# Mutating a minibinder against a D-alanyl-D-alanine carboxypeptidase

The binder covers a surface of strands and loops on the D-alanyl-D-alanine carboxypeptidase of Levilactobacillus brevis, where an exposed strand edge runs among aromatic side chains and scattered charges. All structures and binding outcomes here are computed predictions, not experimental measurements.

Target sequence: MAHFKKIVIGCLLGMALLGWGVSSQASDAKDHVVYNRSYHQTRTLYHTKYNFYHRLYRTGMKRSSSAQGTYEQKFTVTRIAKNGHGTFFKTPRGWINRDAFYHWTRYQGGLTTR

Starting 84-residue binder: MIIKMKVKRRRGNMIITFSNESDADALIELIKKDFPGADFMASFPEDEPPVVKVTVSLFREIMKKFGGKNVVVLEYENDDEEDQ

The two are predicted to dock like this:
Amino acid sequence: MAHFKKIVIGCLLGMALLGWGVSSQASDAKDHVVYNRSYHQTRTLYHTKYNFYHRLYRTGMKRSSSAQGTYEQKFTVTRIAKNGHGTFFKTPRGWINRDAFYHWTRYQGGLTTR
Amino acid sequence: MIIKMKVKRRRGNMIITFSNESDADALIELIKKDFPGADFMASFPEDEPPVVKVTVSLFREIMKKFGGKNVVVLEYENDDEEDQ
Repeated sequence: MAHFKKIVIGCLLGMALLGWGVSSQASDAKDHVVYNRSYHQTRTLYHTKYNFYHRLYRTGMKRSSSAQGTYEQKFTVTRIAKNGHGTFFKTPRGWINRDAFYHWTRYQGGLTTR
Repeated sequence: MIIKMKVKRRRGNMIITFSNESDADALIELIKKDFPGADFMASFPEDEPPVVKVTVSLFREIMKKFGGKNVVVLEYENDDEEDQ
């Protein structure tokens, strides 16, 4: 697949798109910064399977530390950035995937667990 | 109304973000009404776009039934191999 195109689909769906050539540039394409801007919020971390990085994540970057042990800790977020790897927050411990901060409510067969 | 969605595929799930809570609530109600046995998740962060997480198979059923009528995908990303 390796398809890196945004697609607007109005009627039909489900078709995966084919990626481009697998040259040495494929990982670099995902590193392209879509935006990186100031963002000022305090967020609570809920998912510890993520890592902190000294810089906005790019292919091959080594983590600075794990989020293990930070469940329900509050972090000051000072920047938000997006590239092909995802959307990331900058915190005092470094950059981490925004997905770490979603507090999910489950809906199970019509029941809601909040 | 038309529910406008930005969609990310990750680890067997579709993570759907919305520009407002009304669209997210509308999708949730649509799922509860038309797919009453389905399991899914939602998050409504205070200062961020709301998010709904469904399985890929549920998403396909939603698009099959409502695509181009009640729902539209504005953006699609496939993050299945992201190691973050």

In the starting model, F40 and A42 of the binder's third strand pair with the backbone of target Y107 and T105, while nearby side chains cover target Y102 and W104. Each variant is made from, and compared with, the parent sequence, meaning the best design so far.

## G67->V

What happens when a binder loop glycine becomes valine?

The predicted effect is negative. G67 has no stable contact with the target, yet the variant cannot be placed reliably. The loop may need a backbone shape that branched valine adopts poorly.

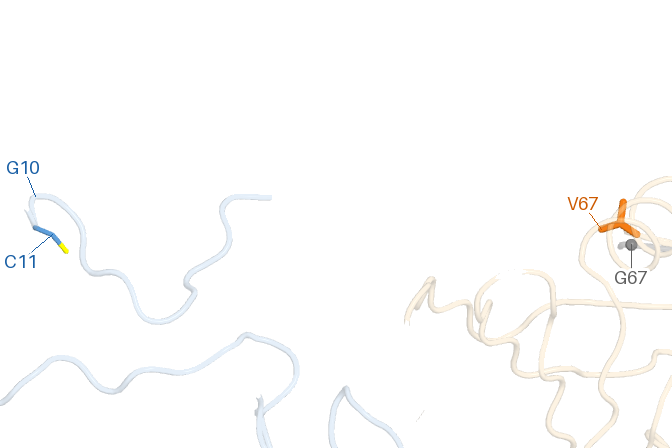
G67->V, with the old residue in gray, the new one in orange and target G10 and C11 in blue. Each close-up shows one of several predicted models, with close polar atoms joined by dashes; the description keeps to bonds found in a majority of the models.

## K53->Y

How does tyrosine fare in place of lysine on the binder's fourth strand?

The variant is a poorer predicted binder. K53 lies against target W104, whereas with tyrosine the binding mode is uncertain. A flexible chain may fit beside the tryptophan more easily than a rigid ring.

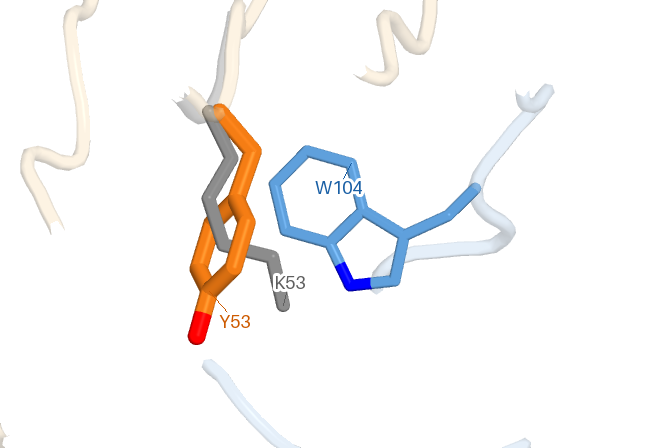
K53->Y near target W104, with the variant superimposed on the parent's pose.

## E77->K

What follows from reversing a charge on the binder's sixth strand?

The mutation is predicted to be strongly deleterious. E77 forms a salt bridge with target K82, and no dependable complex emerges with lysine. Attraction has probably turned into repulsion.

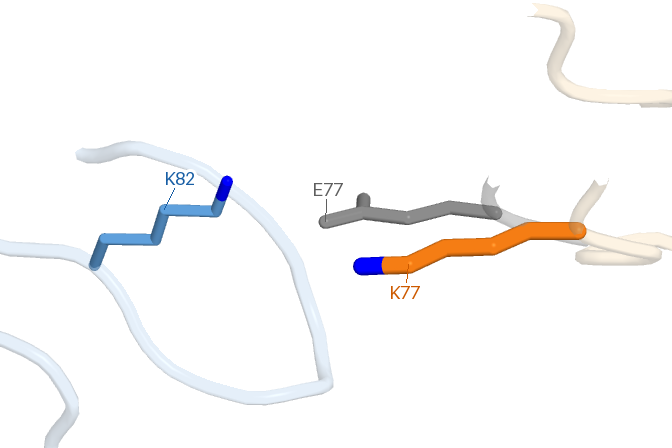
E77->K beside target K82.

## A38->L

What does a larger hydrophobic side chain do at this binder loop position?

Its predicted effect is negative. A38 only grazes target Y107 and G109, and leucine leaves the binder's placement unresolved. There may be no pocket here to bury it.

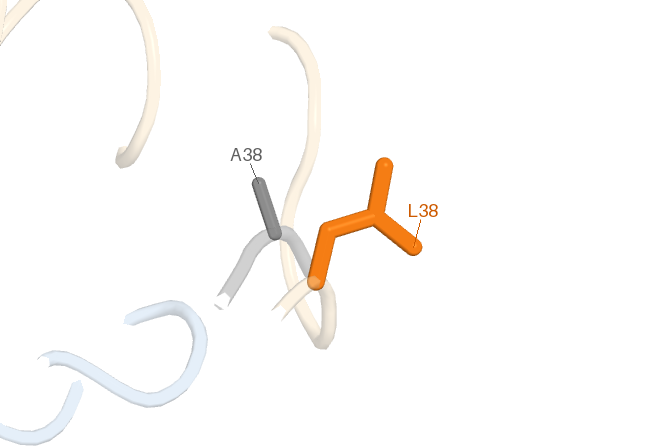
A38->L, with no target residue near enough to draw.

## F40->K/E48->R

How do positive charges in the binder's third strand and the following loop affect the design?

It becomes a far poorer predicted binder, with no reliable docking. In the parent, F40 rests on target Y107, while E48 hydrogen-bonds to target Y39 and forms a salt bridge with target R43. Lost aromatic packing, repulsion between arginines, or both could be responsible.

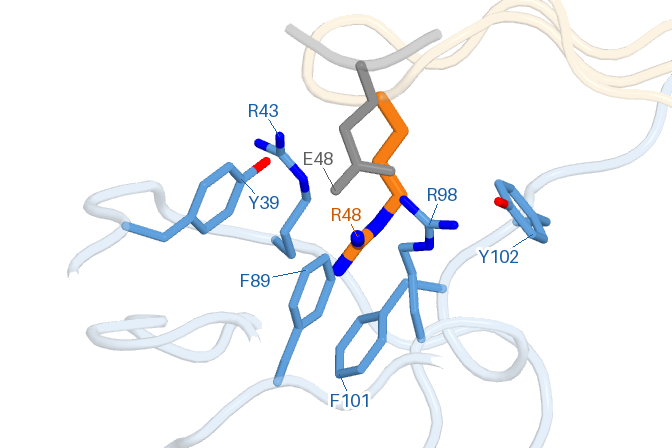
E48->R, overlaid on the parent's pose, with target Y39, R43, F89, R98, F101 and Y102.

## A38->K/F44->K

What comes of placing lysines in the loops flanking the binder's third strand?

The predicted effect is strongly positive, and this becomes the parent sequence. K38 skims target Y107, Q108 and G109, and neither residue at position 44 holds a lasting contact. Binder I28 loses its packing on target Y107, and binder D39 its hydrogen bond to target G109. These contacts do not explain the gain, and neither lysine can be credited alone.

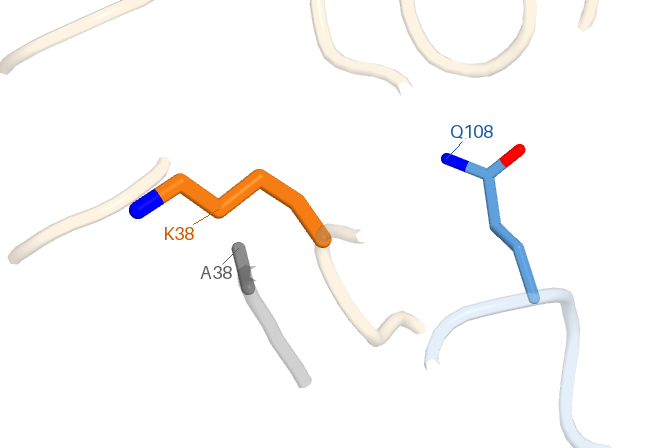
A38->K next to target Q108.

## F35->I/E48->S

How does the binder respond to two smaller loop side chains?

The pair is predicted to be highly deleterious, leaving the complex ill-defined. F35 has no persistent target contact, but E48 engages target Y39 and R43. Short, neutral serine cannot replace that salt bridge, although isoleucine might also disturb the binder's fold.

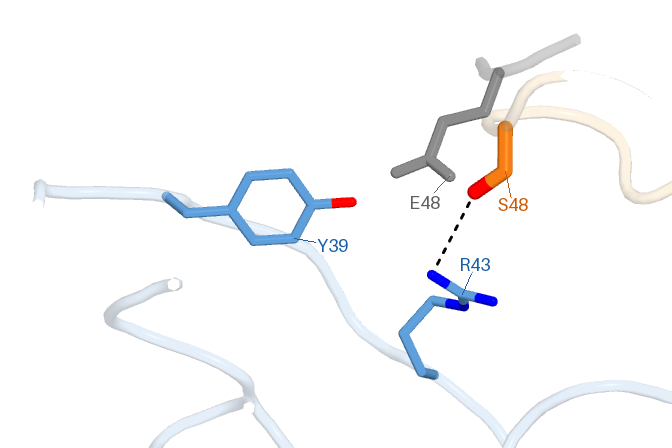
E48->S with target Y39 and R43.

## G37->D/E46->K

What if one binder loop gains an acid while another trades an acid for a base?

The result is a better predicted binder, and both mutations are carried forward. D37 lightly brushes target G109, G110 and T113. Position 46 goes from marginal contact with target Q41 to a hydrogen bond through its own backbone. Binder P36 and D39 also gain hydrogen bonds to the backbone of target G110 and G109, suggesting a better-seated loop.

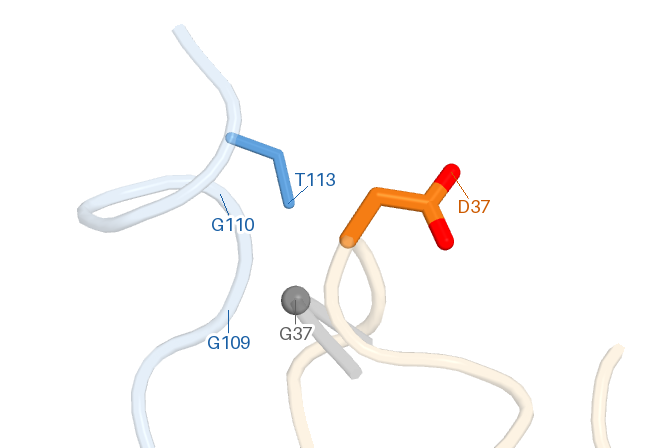
G37->D with target G109, G110 and T113.

## K32->F/K53->R

What is the effect of replacing lysines in the binder's first helix and fourth strand?

The predicted effect is strongly negative, and no trustworthy pose remains. In the parent, K32 scarcely reaches target Y107, while K53 leans on target W104. Arginine, like tyrosine earlier, may fit poorly there despite keeping the charge, but the phenylalanine could also be at fault.

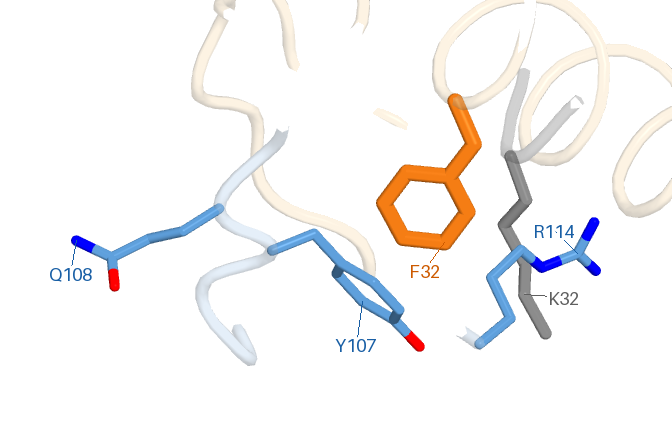
K32->F with target Y107, Q108 and R114.

## K8->T

Does it matter if this lysine on the binder's first strand becomes threonine?

The variant is a much poorer predicted binder. K8 forms a salt bridge with target D99, whereas threonine finds no steady partner. Binder K32 and E48 gain packing, but A42 and P45 lose theirs on target Y107 and Y102. The salt bridge may therefore help position the central strand.

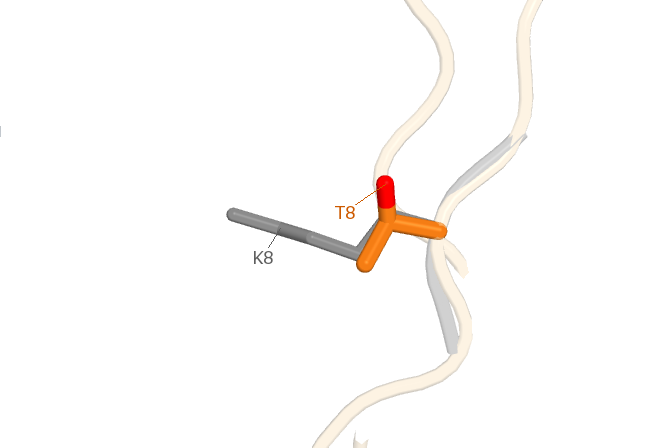
K8->T, with the old binder overlaid on the new pose and no target residue close enough to show.

## E48->Y/D83->I

How does exchanging two acids in the binder's loops for more hydrophobic residues turn out?

It is predicted to be very deleterious. Y48 packs against target R43, R98 and Y102 and hydrogen-bonds to the backbone of target F101, but glutamate's polar links to Y39 and R43 disappear. I83 meets target K49, where D83 had no regular partner. Even new salt bridges from binder R10 and D47 do not compensate, perhaps because glutamate suits its site particularly well.

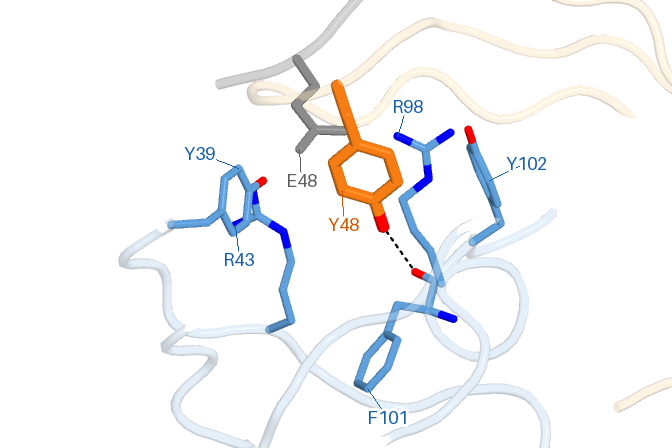
E48->Y among target Y39, R43, R98, F101 and Y102.

## K38->I/E48->R

What do isoleucine and arginine do at these binder loop positions?

They give a far poorer predicted binder with no settled placement. K38 only skirts target Y107 and G109, while E48 pairs with target Y39 and R43. Repulsion from R43 is again plausible, though losing K38 may contribute.

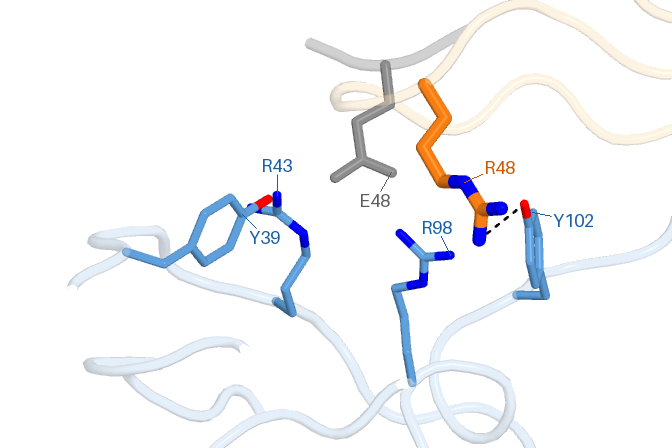
E48->R with target Y39, R43, R98 and Y102.

## A42->V

What happens when an alanine in the binder's third strand grows to valine?

The mutation is predicted to be beneficial and joins the parent sequence. Valine keeps the backbone hydrogen bond to target T105 and the packing against target Y107, while binder E75 gains a salt bridge to target K82. Valine favors strands and may also cover the tyrosine ring more fully.

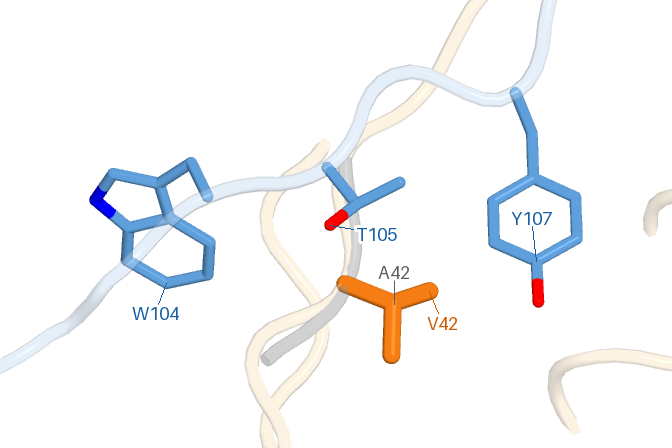
A42->V with target W104, T105 and Y107.

## K46->E

How does restoring the original glutamate in this binder loop work out?

The predicted effect is negative. Lysine now only grazes target Q41, and glutamate makes similarly faint contact with target Q41, T42 and R43. Binder E75 loses its salt bridge, and binder E82 its packing on target H85, so the preference for lysine may be indirect.

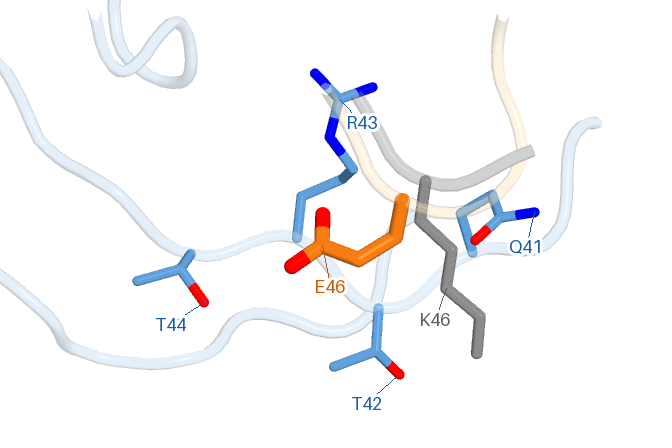
K46->E with target Q41, T42, R43 and T44.

## T17->S/D79->E

Do conservative swaps in the binder's second strand and tail make a difference?

Together they yield a poorer predicted binder. Serine gives up threonine's slight contact with target R98 and Y102. D79 brushes target G84, H85 and G86, whereas E79 brushes only H85, and binder E82 stops packing on that histidine. Small losses may be adding up.

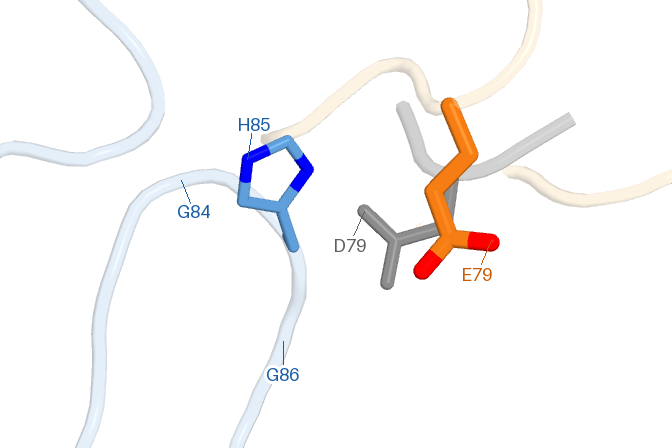
D79->E with target G84, H85 and G86.

## I15->S/E77->Q

What do neutral polar residues bring to the binder's second and sixth strands?

Their predicted effect is sharply negative. Serine loses isoleucine's light touch on target D99 and W104. Glutamine trades the salt bridge with target K82 for hydrogen bonds to the backbone of target N83 and G84. Together with E77->K, this suggests that the negative charge matters, although serine may also weaken the fold.

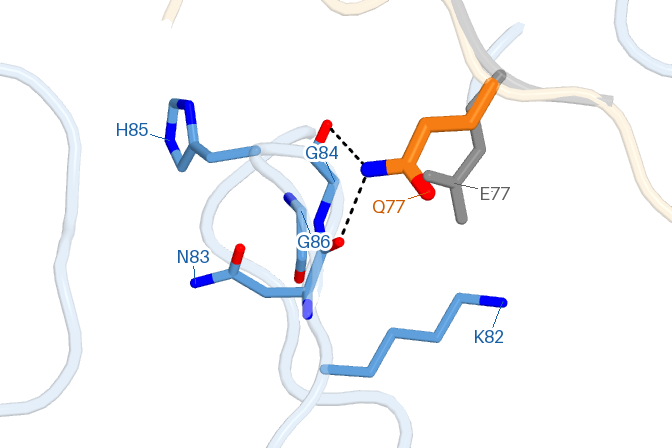
E77->Q with target K82, N83, G84, H85 and G86, the old binder superimposed on the new pose.

## P45->N/E82->I

What results from replacing a loop proline and a tail glutamate in the binder?

The combination is predicted to be deleterious. P45 sits against target Y102, while asparagine instead contacts and hydrogen-bonds to target R43. Isoleucine loses E82's salt bridge to target K30 and its hydrogen bond and packing with target H85. Either change could account for the decline.

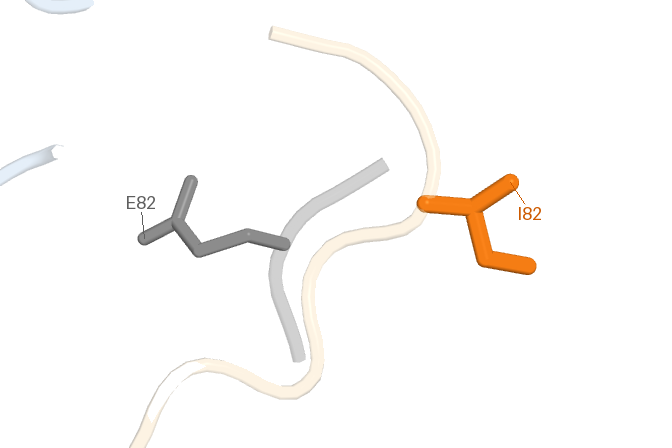
E82->I, with the old binder laid over the new pose and no target residue within drawing range.

## What this target wants from a binder

The best design carries G37->D/A38->K/A42->V/F44->K/E46->K. It is a far better predicted binder than the start, with a confidently modelled interface.

Final sequence: MIIKMKVKRRRGNMIITFSNESDADALIELIKKDFPDKDFMVSKPKDEPPVVKVTVSLFREIMKKFGGKNVVVLEYENDDEEDQ

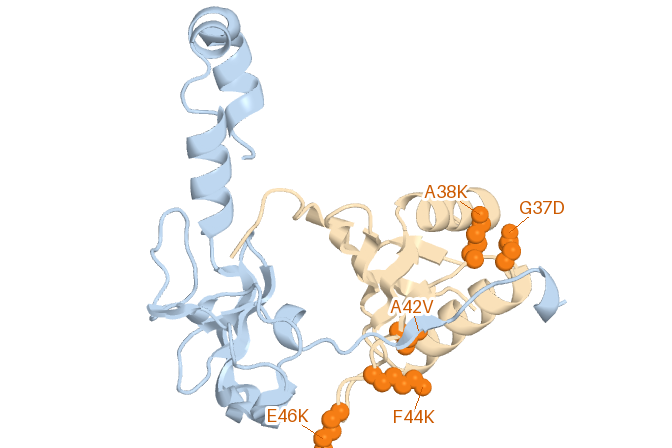
The final complex, with the target in pale blue, the binder in pale orange and side chains that differ from the start as orange spheres.

The predictions favor a binder strand that pairs with target T105 and Y107, with aromatic F40 and branched V42 against the tyrosine. Binder M41, S43, P45, V51 and the flexible chain of K53 cover the patch formed by target Y102 and W104.

Around this center, they favor complementary charges: binder K8 facing target D99, E48 facing target R43 and Y39, E75 and E77 facing target K82, and E82 facing target K30. At the binder's rim, they favor D37 and lysines at 38, 44 and 46, though only position 46 is tested alone with its favored residue.

The predictions argue against neutralizing or reversing the salt-bridging charges, even in exchange for extra packing. They also suggest avoiding bulkier residues at binder position 53, large aliphatic ones at 38 and valine in place of G67.